# Mutating a minibinder against a Novosphingobium HIRAN domain protein

A tryptophan, with its broad indole ring, sat on a helix at the site examined here. It belonged to the target, a HIRAN domain-containing protein from Novosphingobium, of which the sequence below may represent a single domain.

Target sequence: MLEGFFKGLHRIGTRPVADESLAEGLIVLLQGQQTFPLELVGTGRRQSEIALIANREGACTQRHHCLAVLSIDPAIPANRPNVAAYIEGVHVGYLPSYLSTRYREWLKSWSLCRASVHCRAMLHAERTVIGGGLGEYRVKLDVEVPFRMTTIQA

Starting 64-residue minibinder: SLAAEIRKLGEMPPEEREPDKKTILILAKSKDPDTREVILRTLKEMDDPDIKELLRRVEEIQRQ

Predicted starting complex, target first:
């Protein structure tokens, strides 16, 4: 009896749906055509971290498919590549400056500033000519422009 | 603004609207009540049979 009253009072004192709504933004996936046309910049100095991700389940992985999260880096001026990409919580690079600008404009235009924006990514290294070892990893995103979205919960 | 993007939908031929309709339907599920309200209010202002069908779908989603 008293326990039911406290549960009822808890619901009366707060809006459970409203609290959950205000605490979490949308989780969205950028739409792509599985062509991975968008290459990140700033990946060269992050190769150790990128290689660890790509080879977590096996050595010498040439193509590793994963999910990236895009986040605006407030420390970088708006006229620079300031949309950071994270894979498994690791900063792997940035959208090029021109696409960083378009991405920020798209977020504002569609009121997506509170959304958690994801996209499919591929870590890709080719074999070197010399010894058959892998070259540097490029980070490619499966994102089309103009930006479009779906939900991860298909 | 979101309202402006939704109004642009009414300026498009109906056959070109599908990507933006999908975006609006996703946003209709937003936990942000201001986002949900802007969508409803803006669609209700528009007088186009295709947009009225979109409004019906949004209302159905938001009732759930």
């Amino acid at each position: 009896m008293l326990e039911g009253f406290f549960k009822g009072l808890h619901r009366i004192g707060t809006r459970p749906v409203a609290d959950e709504s205000l605490a979490e933004g949308l989780i969205v996936l950028l739409q792509g055509q599985q062509t991975f046309p968008l290459e990140l910049v700033g990946t060269g100095r992050r190769q150790s971290e990128i290689a660890l991700i790509a080879n977590r389940e096996g050595a010498c992985t040439q193509r590793h498919h994963c999910l990236a999260v895009l986040s605006i880096d407030p420390a970088i001026p708006a006229n620079r590549p300031n949309v950071a990409a994270y894979i498994e919580g690791v900063h792997v690079g940035y959208l090029p400056s021109y696409l960083s600008t378009r991405y920020r404009e798209w977020l504002k235009s569609w009121s997506l500033c509170r959304a958690s924006v994801h996209c499919r990514a591929m870590l890709h290294a080719e074999r070197t000519v010399i010894g058959g070892g892998l070259g540097e990893y490029r980070v490619k995103l499966d994102v089309e422009v103009p930006f479009r979205m779906t939900t991860i919960q298909a | 603004s979101l309202a402006a993007e939704i109004r642009k939908l009414g300026e498009m031929p109906p056959e070109e609207r599908e990507p933006d309709k999908k975006t609006i339907l996703i946003l209709a599920k937003s936990k942000d009540p201001d986002t949900r309200e802007v969508i409803l209010r803006t669609l209700k202002e528009m007088d186009d049979p295709d947009i009225k069908e979109l409004l019906r779908r949004v209302e159905e989603i938001q009732r759930q």

All structures and outcomes below came from a structure prediction model rather than from measurement, and real binding may differ. Each variant was made from, and compared with, the best design up to that point, called the parent sequence.

## 1. E5F

E5F, in the binder's first helix, was predicted to weaken binding. It exchanged a flexible acidic side chain for a rigid aromatic one. Neither version could be placed reliably on the target, so no contact explained the result.

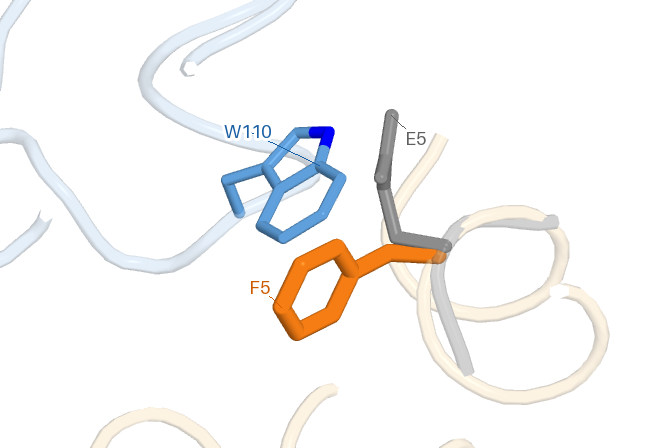
E5F near target Trp110, superimposed with the old side chain in gray, the new one in orange and the target in blue. Dashes in these pictures mark polar contacts in a single prediction; some don't hold up in repeat predictions, and the text doesn't count them.

## 2. L2D

L2D was computed to be unfavorable. A short, charged aspartate replaced a hydrophobic leucine at the start of the first helix, but the binding mode was uncertain with either residue.

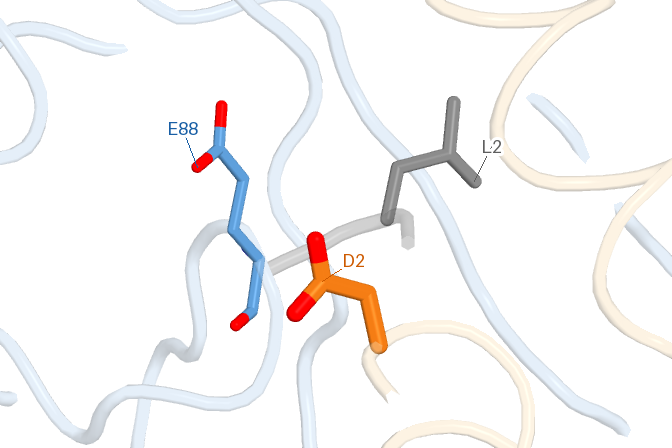
L2D in superimposed binders, with target Glu88.

## 3. T23F

In the second helix, T23F was predicted to impair binding. Phenylalanine offered much more nonpolar surface than threonine, yet the binder still had no well-defined position on the target. Thr23 was retained.

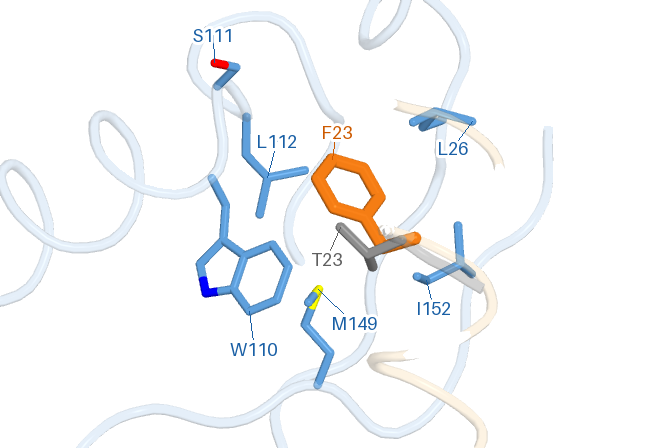
T23F in superimposed binders, with target residues including Leu26, Trp110, Met149 and Ile152.

## 4. L2A

The L2A variant was predicted to bind more weakly. Alanine suits helices but has only a methyl group to bury. With no dependable complex to inspect, the cause remained open, and the starting design stayed the parent sequence.

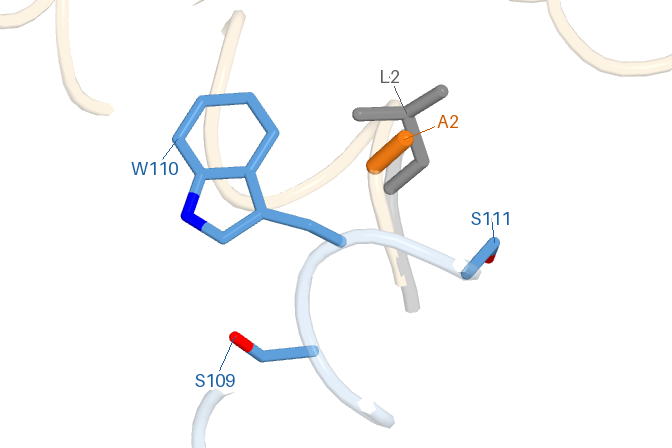
L2A beside target Ser109, Trp110 and Ser111.

## 5. D32N

D32N, in the loop between the binder's second and third helices, was predicted to improve binding. The binder now had a credible placement, in which Asn32 formed a hydrogen bond to the backbone of target Leu22.

Asparagine is about the size of aspartate, but it is neutral and can donate hydrogen bonds, which probably suited a close approach to the target's main chain. D32N was carried forward.

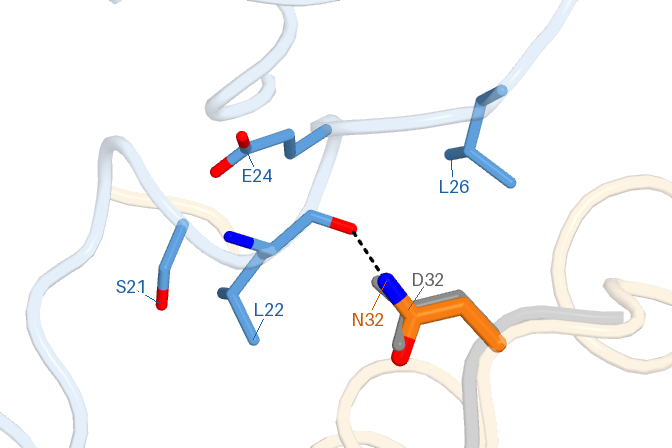
D32N in superimposed binders, with target Ser21, Leu22, Glu24 and Leu26.

## 6. L2R

L2R was computed to be strongly unfavorable. In the parent sequence, Leu2 rested against target Leu22 and Trp110, while its backbone formed a hydrogen bond to target Ser111. With arginine, the placement became unreliable.

Aspartate, alanine and arginine had all fared worse than leucine, suggesting that this position needed a side chain both nonpolar and large enough to reach its hydrophobic neighbors.

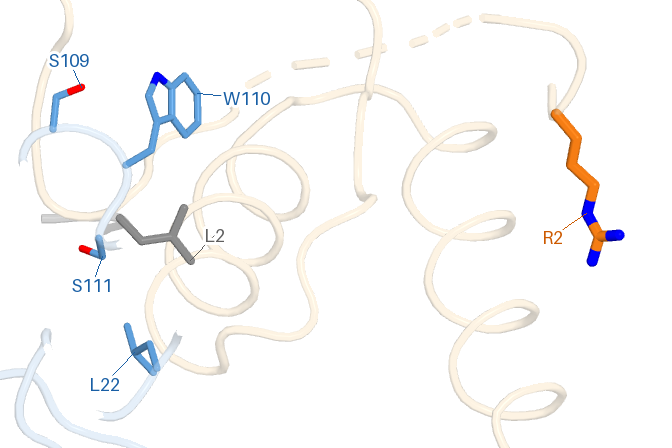
L2R overlaid on the parent complex, with target Leu22, Ser109, Trp110 and Ser111.

## 7. K22Y

K22Y, in the second helix, was predicted to weaken binding sharply. Binder Lys22 had only grazed target Gln31, yet the tyrosine variant lacked a clear binding mode. So slight a contact did not account for so large a loss.

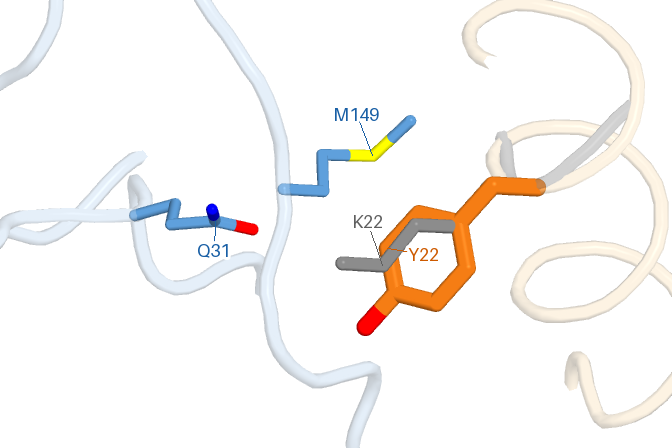
K22Y overlaid on the parent complex, with target Gln31 and Met149.

## 8. I26M

With I26M, the binder was predicted to bind more weakly. Ile26, in the second helix, had nestled against target Met149 and Ile152, whereas the methionine variant could not be positioned with confidence. Both residues are hydrophobic, so the compact, branched shape of isoleucine may have mattered.

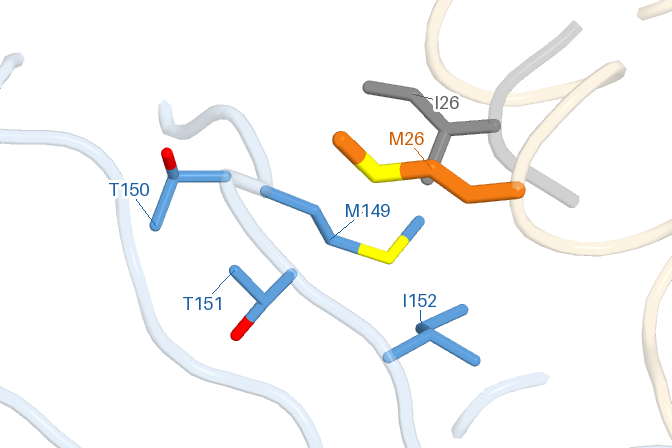
I26M beside target Met149, Thr150, Thr151 and Ile152.

## 9. R41L

R41L, in the third helix, was predicted to strengthen binding. Arg41 had donated a hydrogen bond to the backbone of target Arg11, a residue that Leu41 merely brushed. Elsewhere, binder Ile26 gained a contact with target Thr151.

The benefit may therefore have come from a small adjustment in how the binder sat, since leucine itself added little contact. R41L joined D32N in the parent sequence.

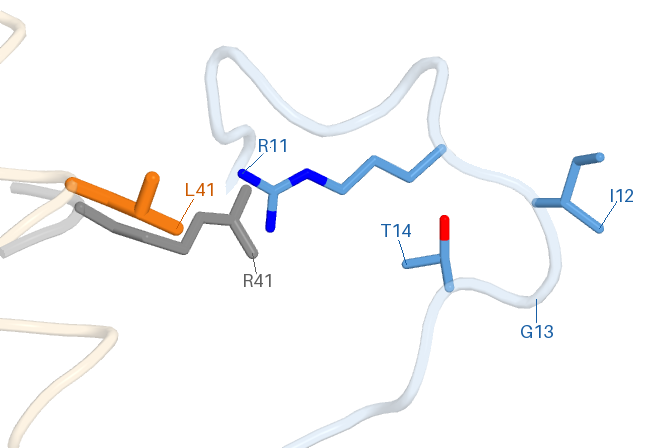
R41L with target Arg11, Ile12, Gly13 and Thr14.

## 10. E5W

E5W was predicted to impair binding severely. Binder Glu5 had lain against target Ser109 and Trp110, and with tryptophan in its place no trustworthy arrangement emerged. Two indole rings can pack well together, but there may have been too little room here.

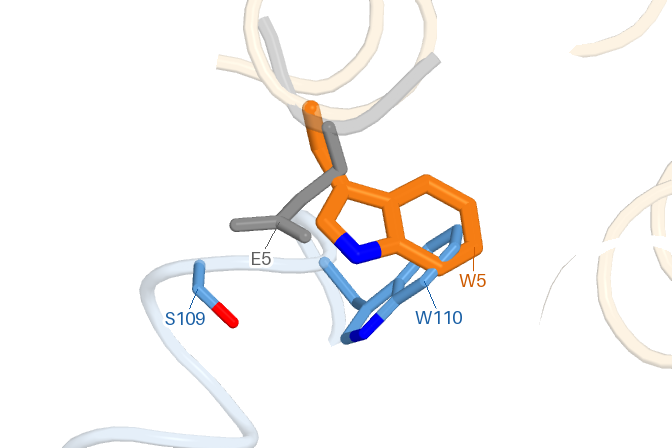
E5W overlaid on the parent complex, with target Ser109 and Trp110.

## 11. E5F

E5F, now in a parent sequence carrying D32N+R41L, was computed to be highly unfavorable. The contacts of Glu5 with target Ser109 and Trp110 gave way to an uncertain binding mode. Together with the earlier variants at this position, this suggested that rigid aromatic rings fitted poorly.

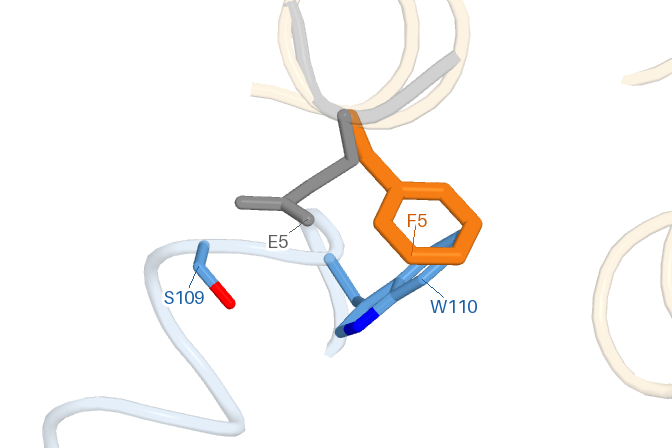
E5F overlaid on the parent complex, with target Ser109 and Trp110.

## 12. S1A

S1A, at the binder's amino terminus, was predicted to leave binding essentially unchanged. Ser1 had made a main-chain hydrogen bond with the backbone of target Ser109. Ala1 kept it and added another to the backbone of target Lys108.

Such bonds use no side-chain atoms, which probably explained the tolerance. The parent sequence kept Ser1.

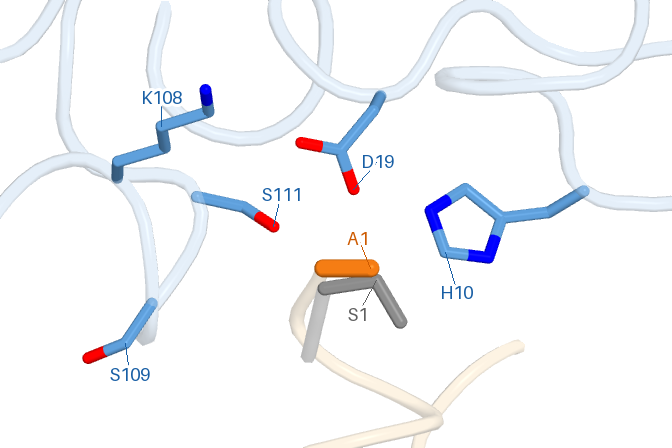
S1A with target residues including Lys108, Ser109 and Ser111.

## 13. D34K

The D34K variant was predicted to bind far more weakly. Asp34, in the third helix, had formed a salt bridge with target Arg15 and touched target Val17. With lysine, the complex was no longer well defined. Reversing the charge likely turned an attraction to Arg15 into a repulsion.

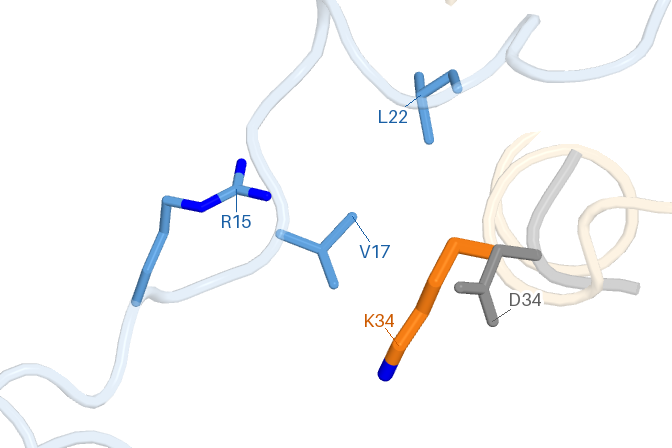
D34K with target Arg15, Val17 and Leu22.

## 14. E5M

E5M was predicted to strengthen binding greatly. Met5 lay against target Ser109 and Trp110, just as Glu5 had, so the difference seemed to lie in the chemistry of the contact.

Methionine is unbranched and flexible like glutamate, but has no charge to strip of water. It could plausibly mold itself to the indole where phenylalanine and tryptophan could not. E5M was carried forward.

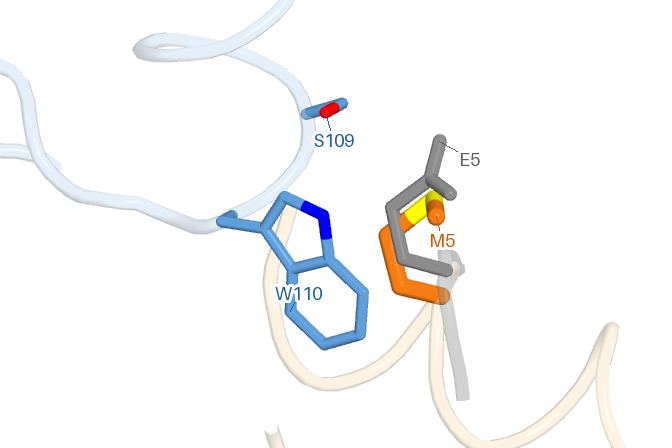
E5M beside target Ser109 and Trp110.

## 15. T35M

T35M, in the third helix, was computed to be favorable. Thr35 had formed a hydrogen bond to the backbone of target Leu22, whereas Met35 settled against target Leu22 and Ala23. Binder Leu2 lost its contact with target Leu22, and binder Asn32 lost a hydrogen bond to the backbone of target Ser21.

The new nonpolar packing apparently outweighed these losses, and T35M entered the parent sequence.

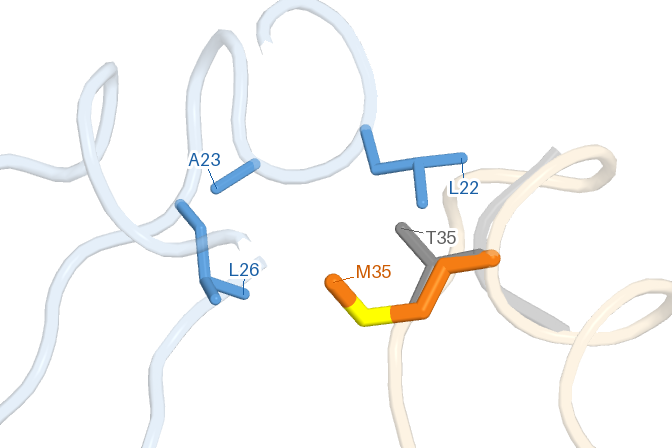
T35M with target Leu22, Ala23 and Leu26.

## 16. D34I

D34I was predicted to weaken binding. Ile34 preserved the contacts of Asp34 with target Ile12 and Val17 and also reached target Leu22, but gave up the salt bridge to target Arg15. Binder Leu2 regained target Leu22, while binder Glu37 and Val38 lost touch with target Ile12 and Leu22, respectively.

As with D34K, the result pointed to the value of the negative charge, which added hydrophobic surface seemed unable to replace.

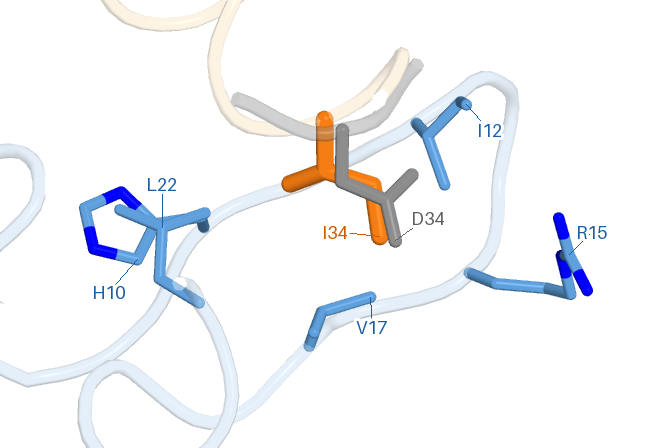
D34I with target His10, Ile12, Arg15, Val17 and Leu22.

## The resulting design and what the target wanted

The best design carried E5M+D32N+T35M+R41L. It was predicted to bind far more tightly than the starting design, with a confidently modelled interface.

Final sequence: SLAAMIRKLGEMPPEEREPDKKTILILAKSKNPDMREVILLTLKEMDDPDIKELLRRVEEIQRQ

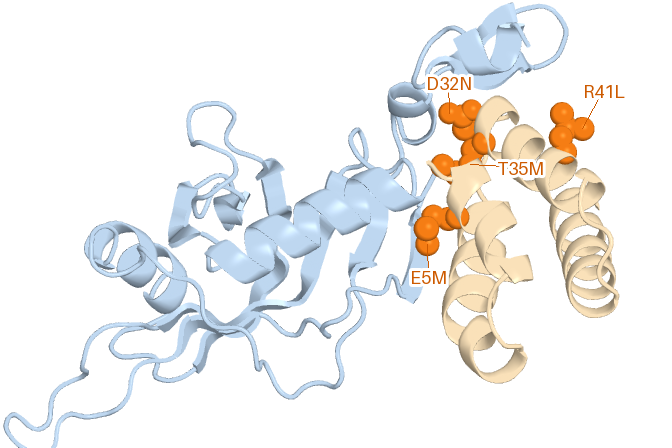
The whole final complex, with the target in pale blue, the binder in pale orange and side chains that differ from the start as orange spheres.

The predictions favored a binder that surrounded target Trp110, here with Leu2, Met5, Asp20, Thr23 and Ile24. Leucine was preferred at position 2, and flexible, uncharged methionine at position 5. Binder Thr23, Ile26 and Leu27 covered target Met149, and the branched Ile26 extended along the adjoining strand to target Ile152.

Around target Leu22, the predictions favored a neutral hydrogen-bonding amide at binder position 32 and a long nonpolar side chain at 35. They also favored an acidic residue at 34, paired with target Arg15, and leucine over arginine at 41, despite its marginal contact.

The changes to avoid, by the same predictions, were charged or very small residues at position 2, aromatic rings at 5, methionine at 26 and loss of the acid at 34. Tyrosine at 22 and phenylalanine at 23 were also disfavored, for reasons the contacts did not reveal.